# Fitting a nanobody to a DUF4253 protein

The surface this nanobody covers is mostly helical, a mix of hydrophobic and polar side chains with a short loop alongside. It belongs to the target, a DUF4253 domain-containing protein from Actinomycetes, of which this sequence may be a single domain.

Target sequence: MGWQGPVNHHPPSPLSAMLRSWEDRFGVRVVRVGFDTLDVSVAAPPVTEEHALHVAAEHFAFCPDNVQQGPETLREYAKAIQGGNSWSFWWD

Starting nanobody: QVQLQESGGGLVQPGGSLRLSCAASGTTSISPAMGWYRQAPGKERELVASISVSGVTLYAESVEGRFTISRDNVKNTLYLQMNSLKPEDTAMYYCRDILDNSWGQGTQVTVSS

The two are predicted to dock like this:
């Protein structure tokens, strides 16, 4: 996460660790950082239904509002990211 | 359809501990994500902790360091270990299968001074 480094003597935040993992696994790159939003590009998205479901569960851990604030189940959320080249997150 | 049954709630003094369990039945599938939510009187239901099938966890800031979510995929059971309990942790606690939004009936946790 380019928007905040680790706070003083604390380890890297769980959000930064997740983004680093996504960069390695999916070629994720941060495109825009807003006050309460984050947009990333995804070079190699999950393409199978099972892989997309597992990634959706990671999205839930990263930004639960993306799933909880929409009328969607995790199943429907996964369909929306399967094969998708961008992810958008917002925290309420 | 999956059925969720919570247990382990009760009355406990501040500083005490409780372990909640949520047994899932009616399916052999392992949910991609499960979570614990709570609702105090007059408040909205809030996420306490979640855990993915691969073990990735999320905790509400108010419980981080005190609560631990875990799951046993063989028993298809979700757990919440709650330590250092505070009066503000008093709420009805609900188990949720996040895949298709299945909910348990809830178990009451009361922390009284």
């Amino acid at each position: 996460m380019g928007w905040q480094g680790p706070v003083n003597h604390h380890p890297p935040s769980p959000l930064s660790a997740m983004l680093r993992s996504w960069e390695d696994r999916f070629g994720v790159r941060v495109v825009r950082v807003g006050f309460d939003t984050l947009d990333v590009s995804v070079a190699a998205p999950p393409v199978t239904e099972e892989h997309a479901l597992h990634v959706a569960a990671e999205h839930f851990a990263f930004c639960p509002d993306n799933v909880q604030q929409g009328p969607e189940t995790l199943r429907e959320y996964a369909k929306a990211i399967q094969g998708g080249n961008s992810w958008s997150f917002w925290w309420d | 359809q999956v059925q969720l049954q919570e247990s382990g709630g009760g009355l406990v003094q501040p500083g005490g501990s409780l372990r909640l369990s949520c047994a899932a039945s009616g399916t052999t599938s392992i949910s991609p994500a499960m979570g614990w939510y709570r609702q105090a009187p007059g408040k909205e239901r809030e996420l306490v902790a979640s855990i993915s099938v691969s073990g990735v966890t999320l905790y509400a800031e108010s419980v981080e360091g005190r609560f631990t979510i875990s799951r046993d995929n063989v028993k298809n059971t979700l757990y919440l270990q709650m330590n250092s309990l505070k009066p503000e942790d008093t709420a009805m606690y609900y188990c949720r299968d996040i895949l298709d939004n299945s909910w348990g009936q809830g178990t009451q946790v009361t922390v009284s001074s």

All structures and binding changes here come from a prediction model, with nothing measured in the lab. Residues are numbered sequentially along each chain, without an antibody numbering scheme. Each trial makes replacements in the parent sequence, meaning the best binder so far. CDR1, CDR2 and CDR3 are the binder's variable loops.

## p.Ser50Val and p.Val56Asp

Q: In CDR2, Ser50 rests against target Phe60, while Val56 grazes target Met18 and Ala61. What happens when they become valine and aspartate?

A: Computed binding goes down sharply, and the model cannot place the binder reliably. Crowding at Phe60 or a charge beside nonpolar residues could be responsible, but the trial cannot separate the two.

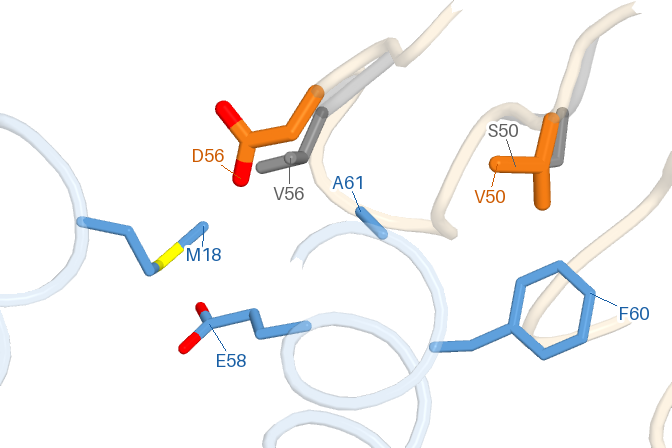
Replacements p.Ser50Val and p.Val56Asp are overlaid on the parent's pose, with old side chains gray, new ones orange, and target Met18, Glu58, Phe60 and Ala61 blue. Dashes in these pictures mark polar contacts in a single prediction; some don't hold up in repeat predictions, and the text doesn't count them.

## p.Val56Pro

Q: What if only Val56, with its faint contact to target Met18 and Ala61, changes to proline?

A: The variant ranks worse and has no dependable pose. Proline restricts the backbone and removes an amide hydrogen, which may distort CDR2.

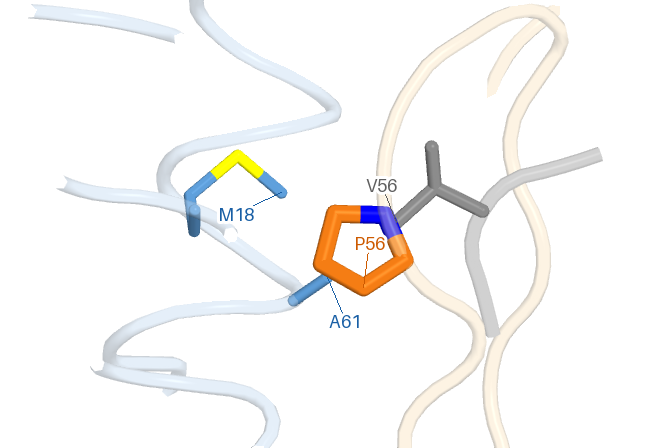
Replacement p.Val56Pro is overlaid on the parent's pose near target Met18 and Ala61.

## p.Val53Phe

Q: Val53 in CDR2 lies against target His54. How does phenylalanine fare there?

A: It is predicted to destabilize the complex. The ring still meets His54, but binder Leu47 leaves target Phe60, and binder Ile98 loses its backbone hydrogen bond to target Leu74. The extra bulk may shift the whole binder.

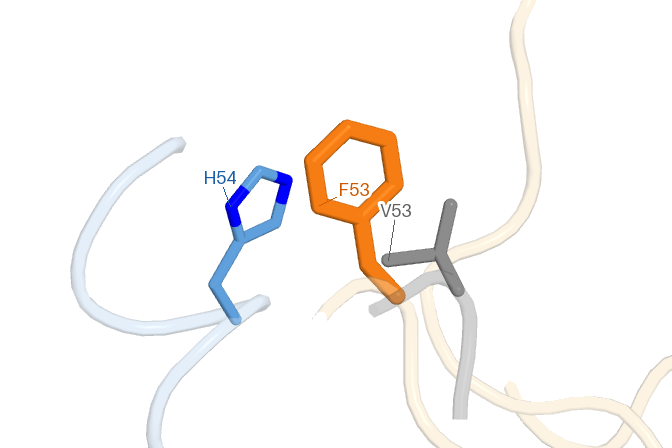
Replacement p.Val53Phe appears beside target His54.

## p.Leu58Ile

Q: Leu58 in CDR2 contacts target Pro64. What does its isomer isoleucine do?

A: The variant is far less likely to bind, by the model, which finds no convincing placement. Branching closer to the backbone may fit this site poorly.

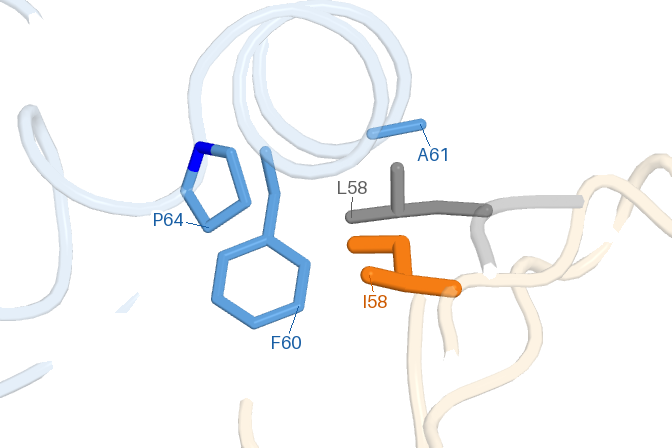
Replacement p.Leu58Ile is shown with target Phe60, Ala61 and Pro64.

## p.Thr57Lys

Q: Thr57 in CDR2 has no consistent contact with the target. What follows when it becomes lysine?

A: Computed binding is essentially unchanged, and the parent sequence stays. Lysine finds no steady partner either, probably explaining the tolerance, although binder Ser52 and Val56 settle against target Ala57 and Met18, respectively.

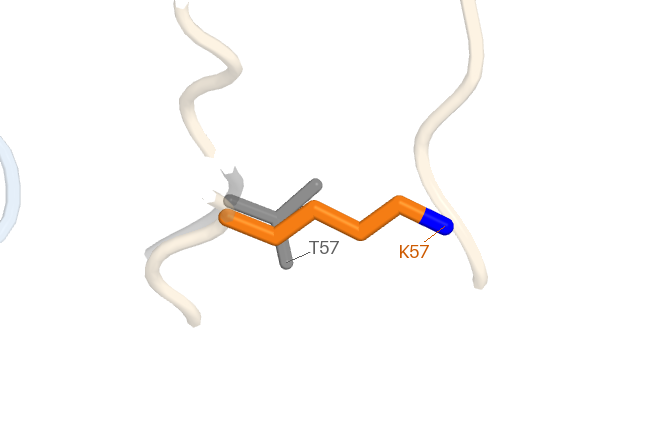
Replacement p.Thr57Lys has no target residue near enough to draw.

## p.Ser50Asn

Q: Binder Ser50 sits against target Phe60. How does asparagine compare?

A: It ranks far worse, leaving the pose uncertain. Both replacements tried here are larger than serine, suggesting little room beside the aromatic ring, though only asparagine is tested alone.

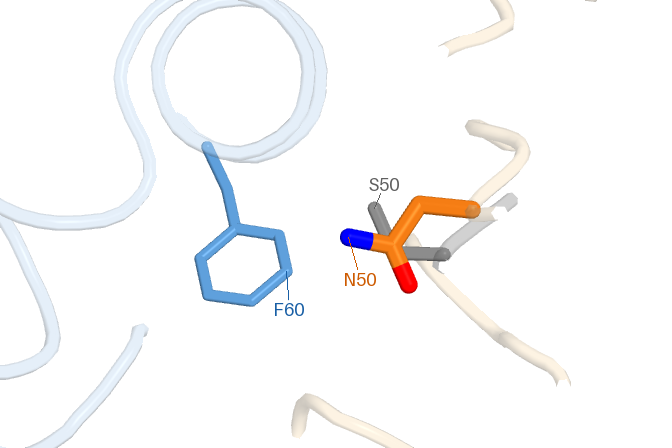
Replacement p.Ser50Asn appears next to target Phe60.

## p.Leu99Ser

Q: Leu99 in CDR3 leans on target Arg75, and its backbone hydrogen-bonds to those of target Leu74 and Arg75. What does serine change?

A: Computed binding goes down. Of those contacts, only the backbone bond to Arg75 survives. Binder Pro32 gains contact with target His54, and binder Arg96 bonds to the backbone of target Glu72, apparently without compensating. Leucine's bulk may help keep the backbones aligned.

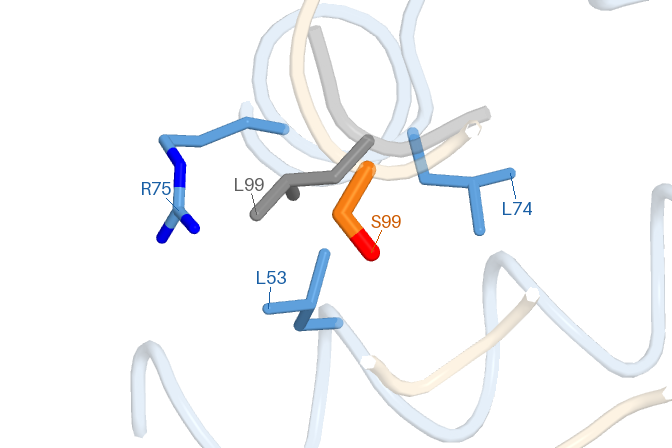
Replacement p.Leu99Ser is shown with target Leu53, Leu74 and Arg75.

## p.Asp100Lys

Q: Asp100 in CDR3 lies against target Arg75 and forms a salt bridge with it. What is the effect of lysine?

A: It is predicted to destabilize the complex greatly, and no reliable pose emerges. Reversing the charge probably turns attraction to Arg75 into repulsion.

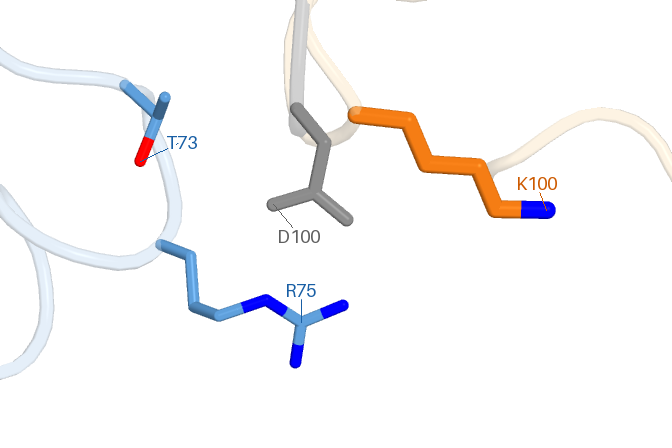
Replacement p.Asp100Lys is overlaid on the parent's pose near target Thr73 and Arg75.

## p.Asp100Asn

Q: What if Asp100, the salt-bridge partner of target Arg75, becomes the similarly shaped asparagine?

A: The variant ranks worse. Asparagine hydrogen-bonds to Arg75, but the backbone bonds from binder Ile98 and Leu99 to target Leu74 and Arg75 disappear, while CDR1 and CDR2 gain contacts around target His54 and Ala57. Together with the lysine result, this suggests that negative charge anchors CDR3.

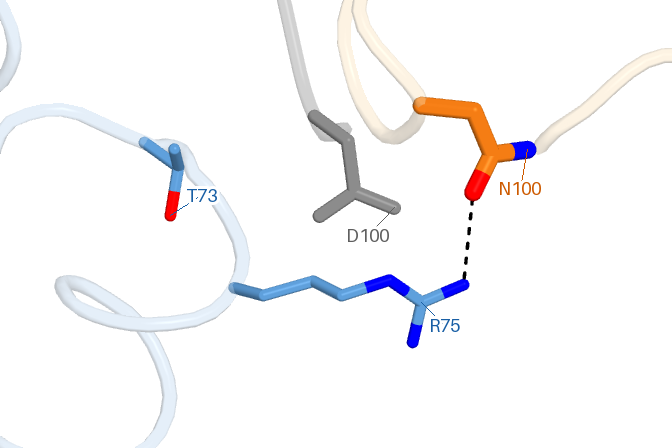
Replacement p.Asp100Asn appears with target Thr73 and Arg75.

## p.Ile98Lys

Q: Ile98 in CDR3 presses on target Phe60 and shares a backbone hydrogen bond with target Leu74. How does lysine fare?

A: By the model, binding is far less likely, with no trustworthy placement. Burying a charge against these hydrophobic residues is probably costly.

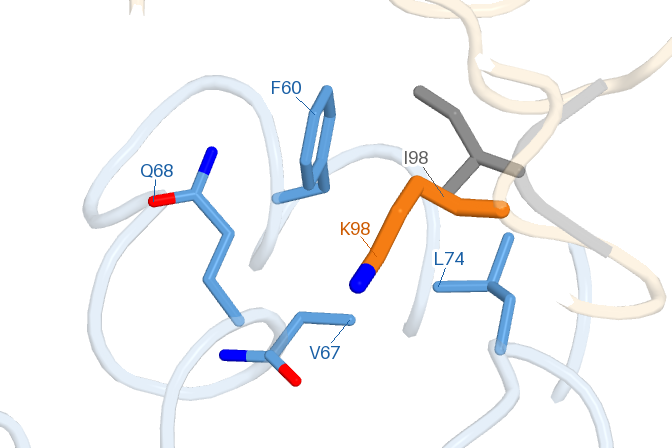
Replacement p.Ile98Lys is shown among target Phe60, Val67, Gln68 and Leu74.

## p.Leu58Asn

Q: Binder Leu58 touches target Pro64. What happens with asparagine in its place?

A: Computed binding goes up, and this variant becomes the parent sequence. Asn58 nestles against target His10 and Ala61, hydrogen-bonding to the histidine and to the alanine's backbone. Binder Arg96 also bonds to the backbone of target Glu72. The amide seems to satisfy polar groups that neither leucine nor isoleucine can.

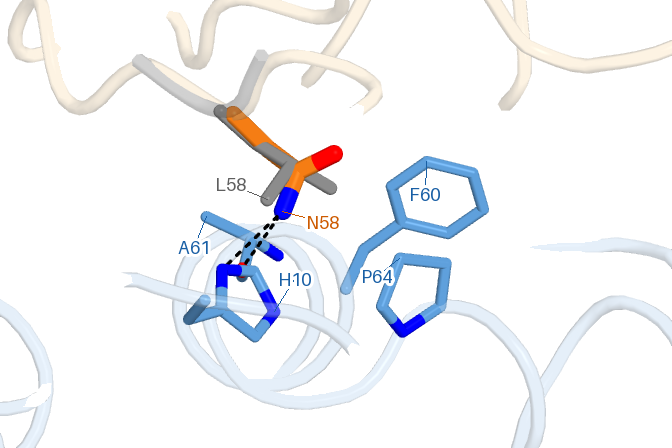
Replacement p.Leu58Asn appears with target His10, Phe60, Ala61 and Pro64.

## p.Asn58Asp and p.Leu99Ile

Q: Binder Asn58 bonds to target His10 and Ala61, while binder Leu99 now touches target Leu53 and Arg75 and bonds to the latter's backbone. What do aspartate and isoleucine do together?

A: The pair ranks far worse and cannot be placed with confidence. Aspartate lacks the amide's hydrogen-bond donor, and isoleucine's branching might disturb CDR3. Either or both could matter.

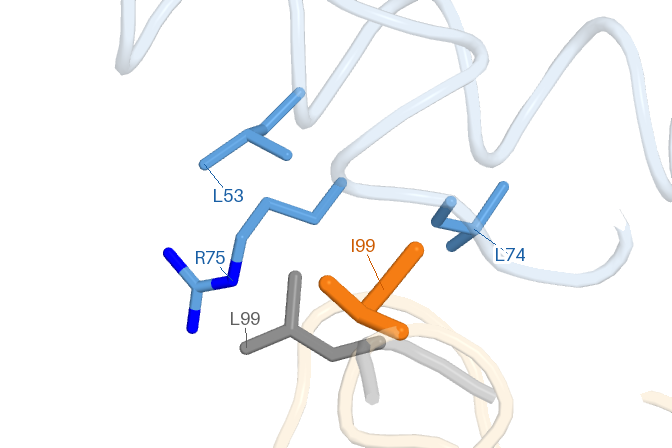
Replacement p.Leu99Ile is overlaid on the parent's pose near target Leu53, Leu74 and Arg75.

## p.Pro32Leu

Q: Pro32 in CDR1 only brushes target Leu53, Ala57 and Leu74. How does leucine compare?

A: Computed binding goes down steeply, and the pose becomes unreliable. Proline's compact, rigid ring may shape CDR1 even when it makes little direct contact.

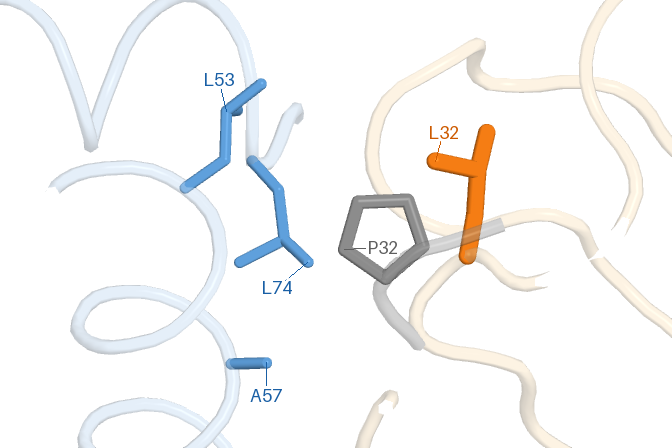
Replacement p.Pro32Leu is overlaid on the parent's pose near target Leu53, Ala57 and Leu74.

## p.Val53Ser

Q: Binder Val53 rests on target His54. What does serine do there?

A: The variant is less likely to bind, by the model. Serine hydrogen-bonds to His54, and binder Ser52 and Ser54 engage target Glu58, but some contacts with target Gln68, Glu72 and Leu74 are lost. As with phenylalanine, a local change may unseat distant parts of the interface.

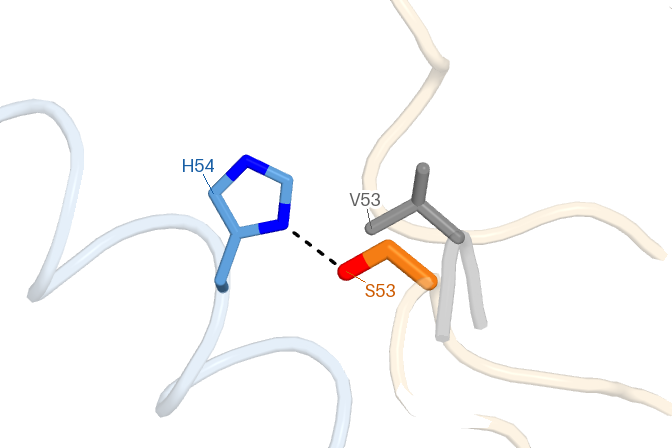
Replacement p.Val53Ser is shown beside target His54.

## p.Ser52Thr

Q: Ser52 in CDR2 scarcely reaches target Ala57. What is the effect of threonine?

A: It is predicted to stabilize the complex greatly and joins Asn58 in the parent sequence. Thr52 now sits against Ala57, and its added methyl group plausibly fills a small nonpolar gap.

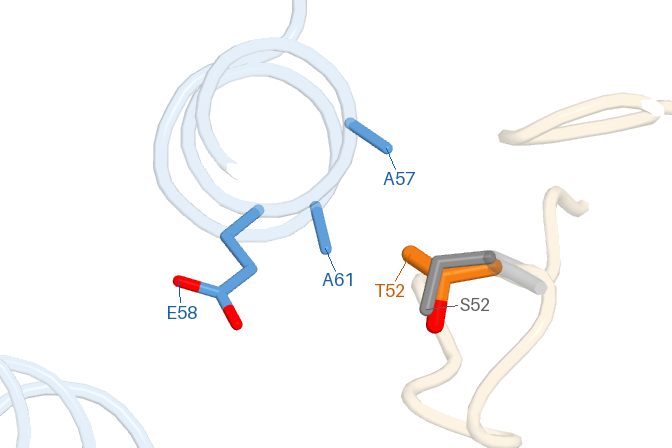
Replacement p.Ser52Thr appears with target Ala57, Glu58 and Ala61.

## p.Val56Trp and p.Tyr59Gly

Q: In CDR2, Val56 now contacts target Ala61, while Tyr59 has no lasting target contact. What happens when they become tryptophan and glycine?

A: The variant ranks better, and both replacements enter the parent sequence. Trp56 lies across target Ala17 and Met18, binder Ala33 meets target Ala57, and Gly59 has no steady partner. The large ring may help by covering more hydrophobic surface, but neither replacement is tested alone.

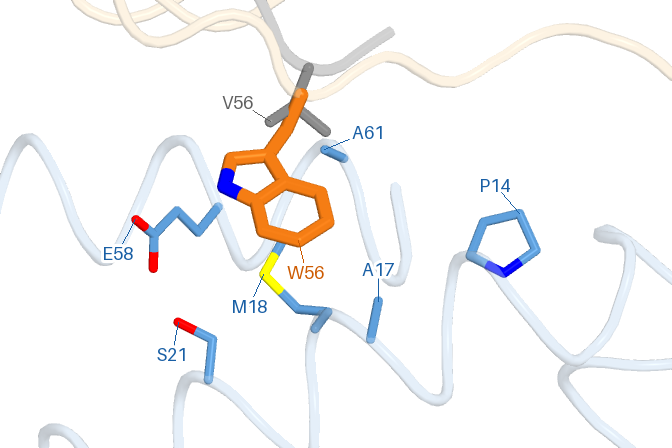
Replacement p.Val56Trp is shown with target Pro14, Ala17, Met18, Ser21, Glu58 and Ala61.

## p.Pro32Leu in the updated parent sequence

Q: Binder Pro32 now rests against target Leu53. How does leucine fare in this setting?

A: It ranks far worse. Leucine reaches target Leu53 and His54, but binder Ala33 and Tyr37 lose their packing with target Ala57 and Gln68, and binder Arg96 loses its bond to target Glu72. Both results suggest that leucine upsets how CDR1 sits.

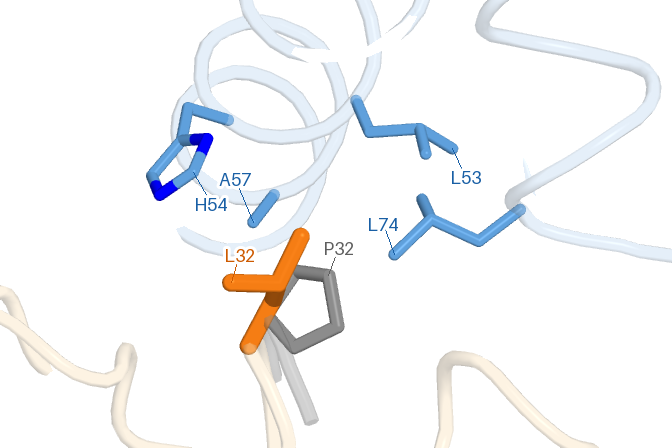
Replacement p.Pro32Leu appears with target Leu53, His54, Ala57 and Leu74.

## p.Arg96Gly

Q: Arg96 in CDR3 hydrogen-bonds to the backbone of target Glu72. What does glycine change?

A: Computed binding goes down by a wide margin. Glycine makes no steady contact, and binder Tyr37 loses its packing with target Gln68. Binder Ile98 and Leu99 lose their backbone bonds to target Leu74, although Leu99 now leans on it. Removing a tether while adding flexibility probably loosens CDR3.

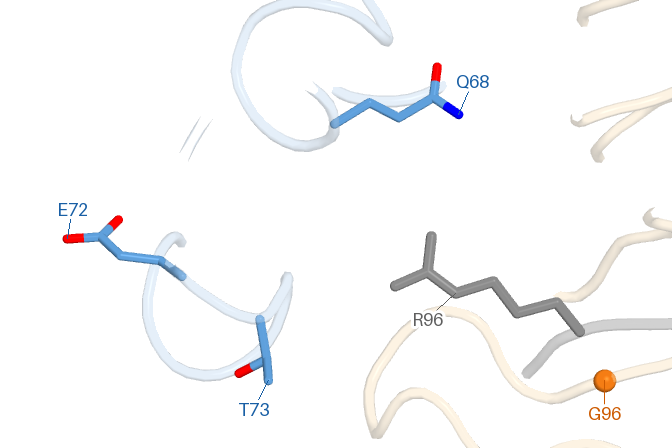
Replacement p.Arg96Gly is shown near target Gln68, Glu72 and Thr73.

## p.Pro32Leu and p.Ile98Phe

Q: Binder Pro32 touches target Leu53, while binder Ile98 contacts target Phe60 and Leu74 and bonds to the latter's backbone. What do leucine and phenylalanine do together?

A: They are predicted to destabilize the complex greatly. Phe98 keeps isoleucine's contacts and Leu32 adds target His54. Binder Ala33 shifts from target Ala57 to Phe60 and binder Trp56 gains contacts, but framework residues Tyr37 and Leu47 lose packing with target Gln68 and Phe60. Because p.Pro32Leu alone ranks far worse, phenylalanine's own effect remains unknown.

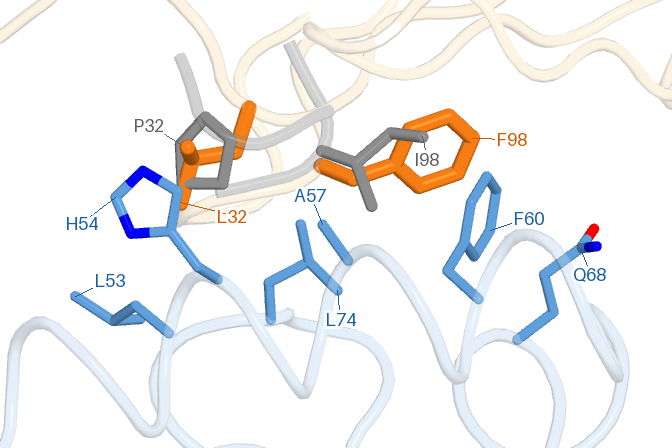
Replacements p.Ile98Phe and p.Pro32Leu appear with target Leu53, His54, Ala57, Phe60, Gln68 and Leu74.

## The design with p.Ser52Thr, p.Val56Trp, p.Leu58Asn and p.Tyr59Gly

The best design carries these four CDR2 replacements. It ranks far better than the start, and its interface is predicted with confidence.

Final sequence: QVQLQESGGGLVQPGGSLRLSCAASGTTSISPAMGWYRQAPGKERELVASITVSGWTNGAESVEGRFTISRDNVKNTLYLQMNSLKPEDTAMYYCRDILDNSWGQGTQVTVSS

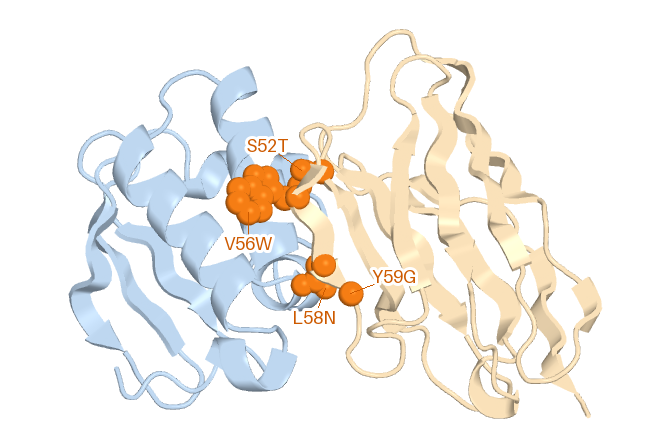
The whole complex shows the target in pale blue and the binder in pale orange, with side chains that differ from the start as orange spheres.

## What this target wants from a binder

The predictions favor a CDR3 paired backbone to backbone with target Leu74 and Arg75. On the binder, this calls for hydrophobic Ile98 and Leu99, a negative Asp100 facing target Arg75, and Arg96 reaching the backbone of target Glu72. The binder's framework adds Tyr37 at target Gln68 and Leu47 at target Phe60 and Pro64, though neither is varied.

Along the target's helices, the predictions favor a small Ser50 against target Phe60, Thr52 against target Ala57, and a neutral amide at binder position 58 bonding to the backbone of target Ala61. Binder Trp56 over target Ala17 and Met18 is favored in combination with Gly59.

They also favor keeping binder Pro32 and Val53, where replacements can make local contacts while losing distant ones. The binder changes to avoid are extra bulk at 50, proline at 56, isoleucine at 58, glycine at 96, lysine at 98, serine at 99 and loss of the negative charge at 100.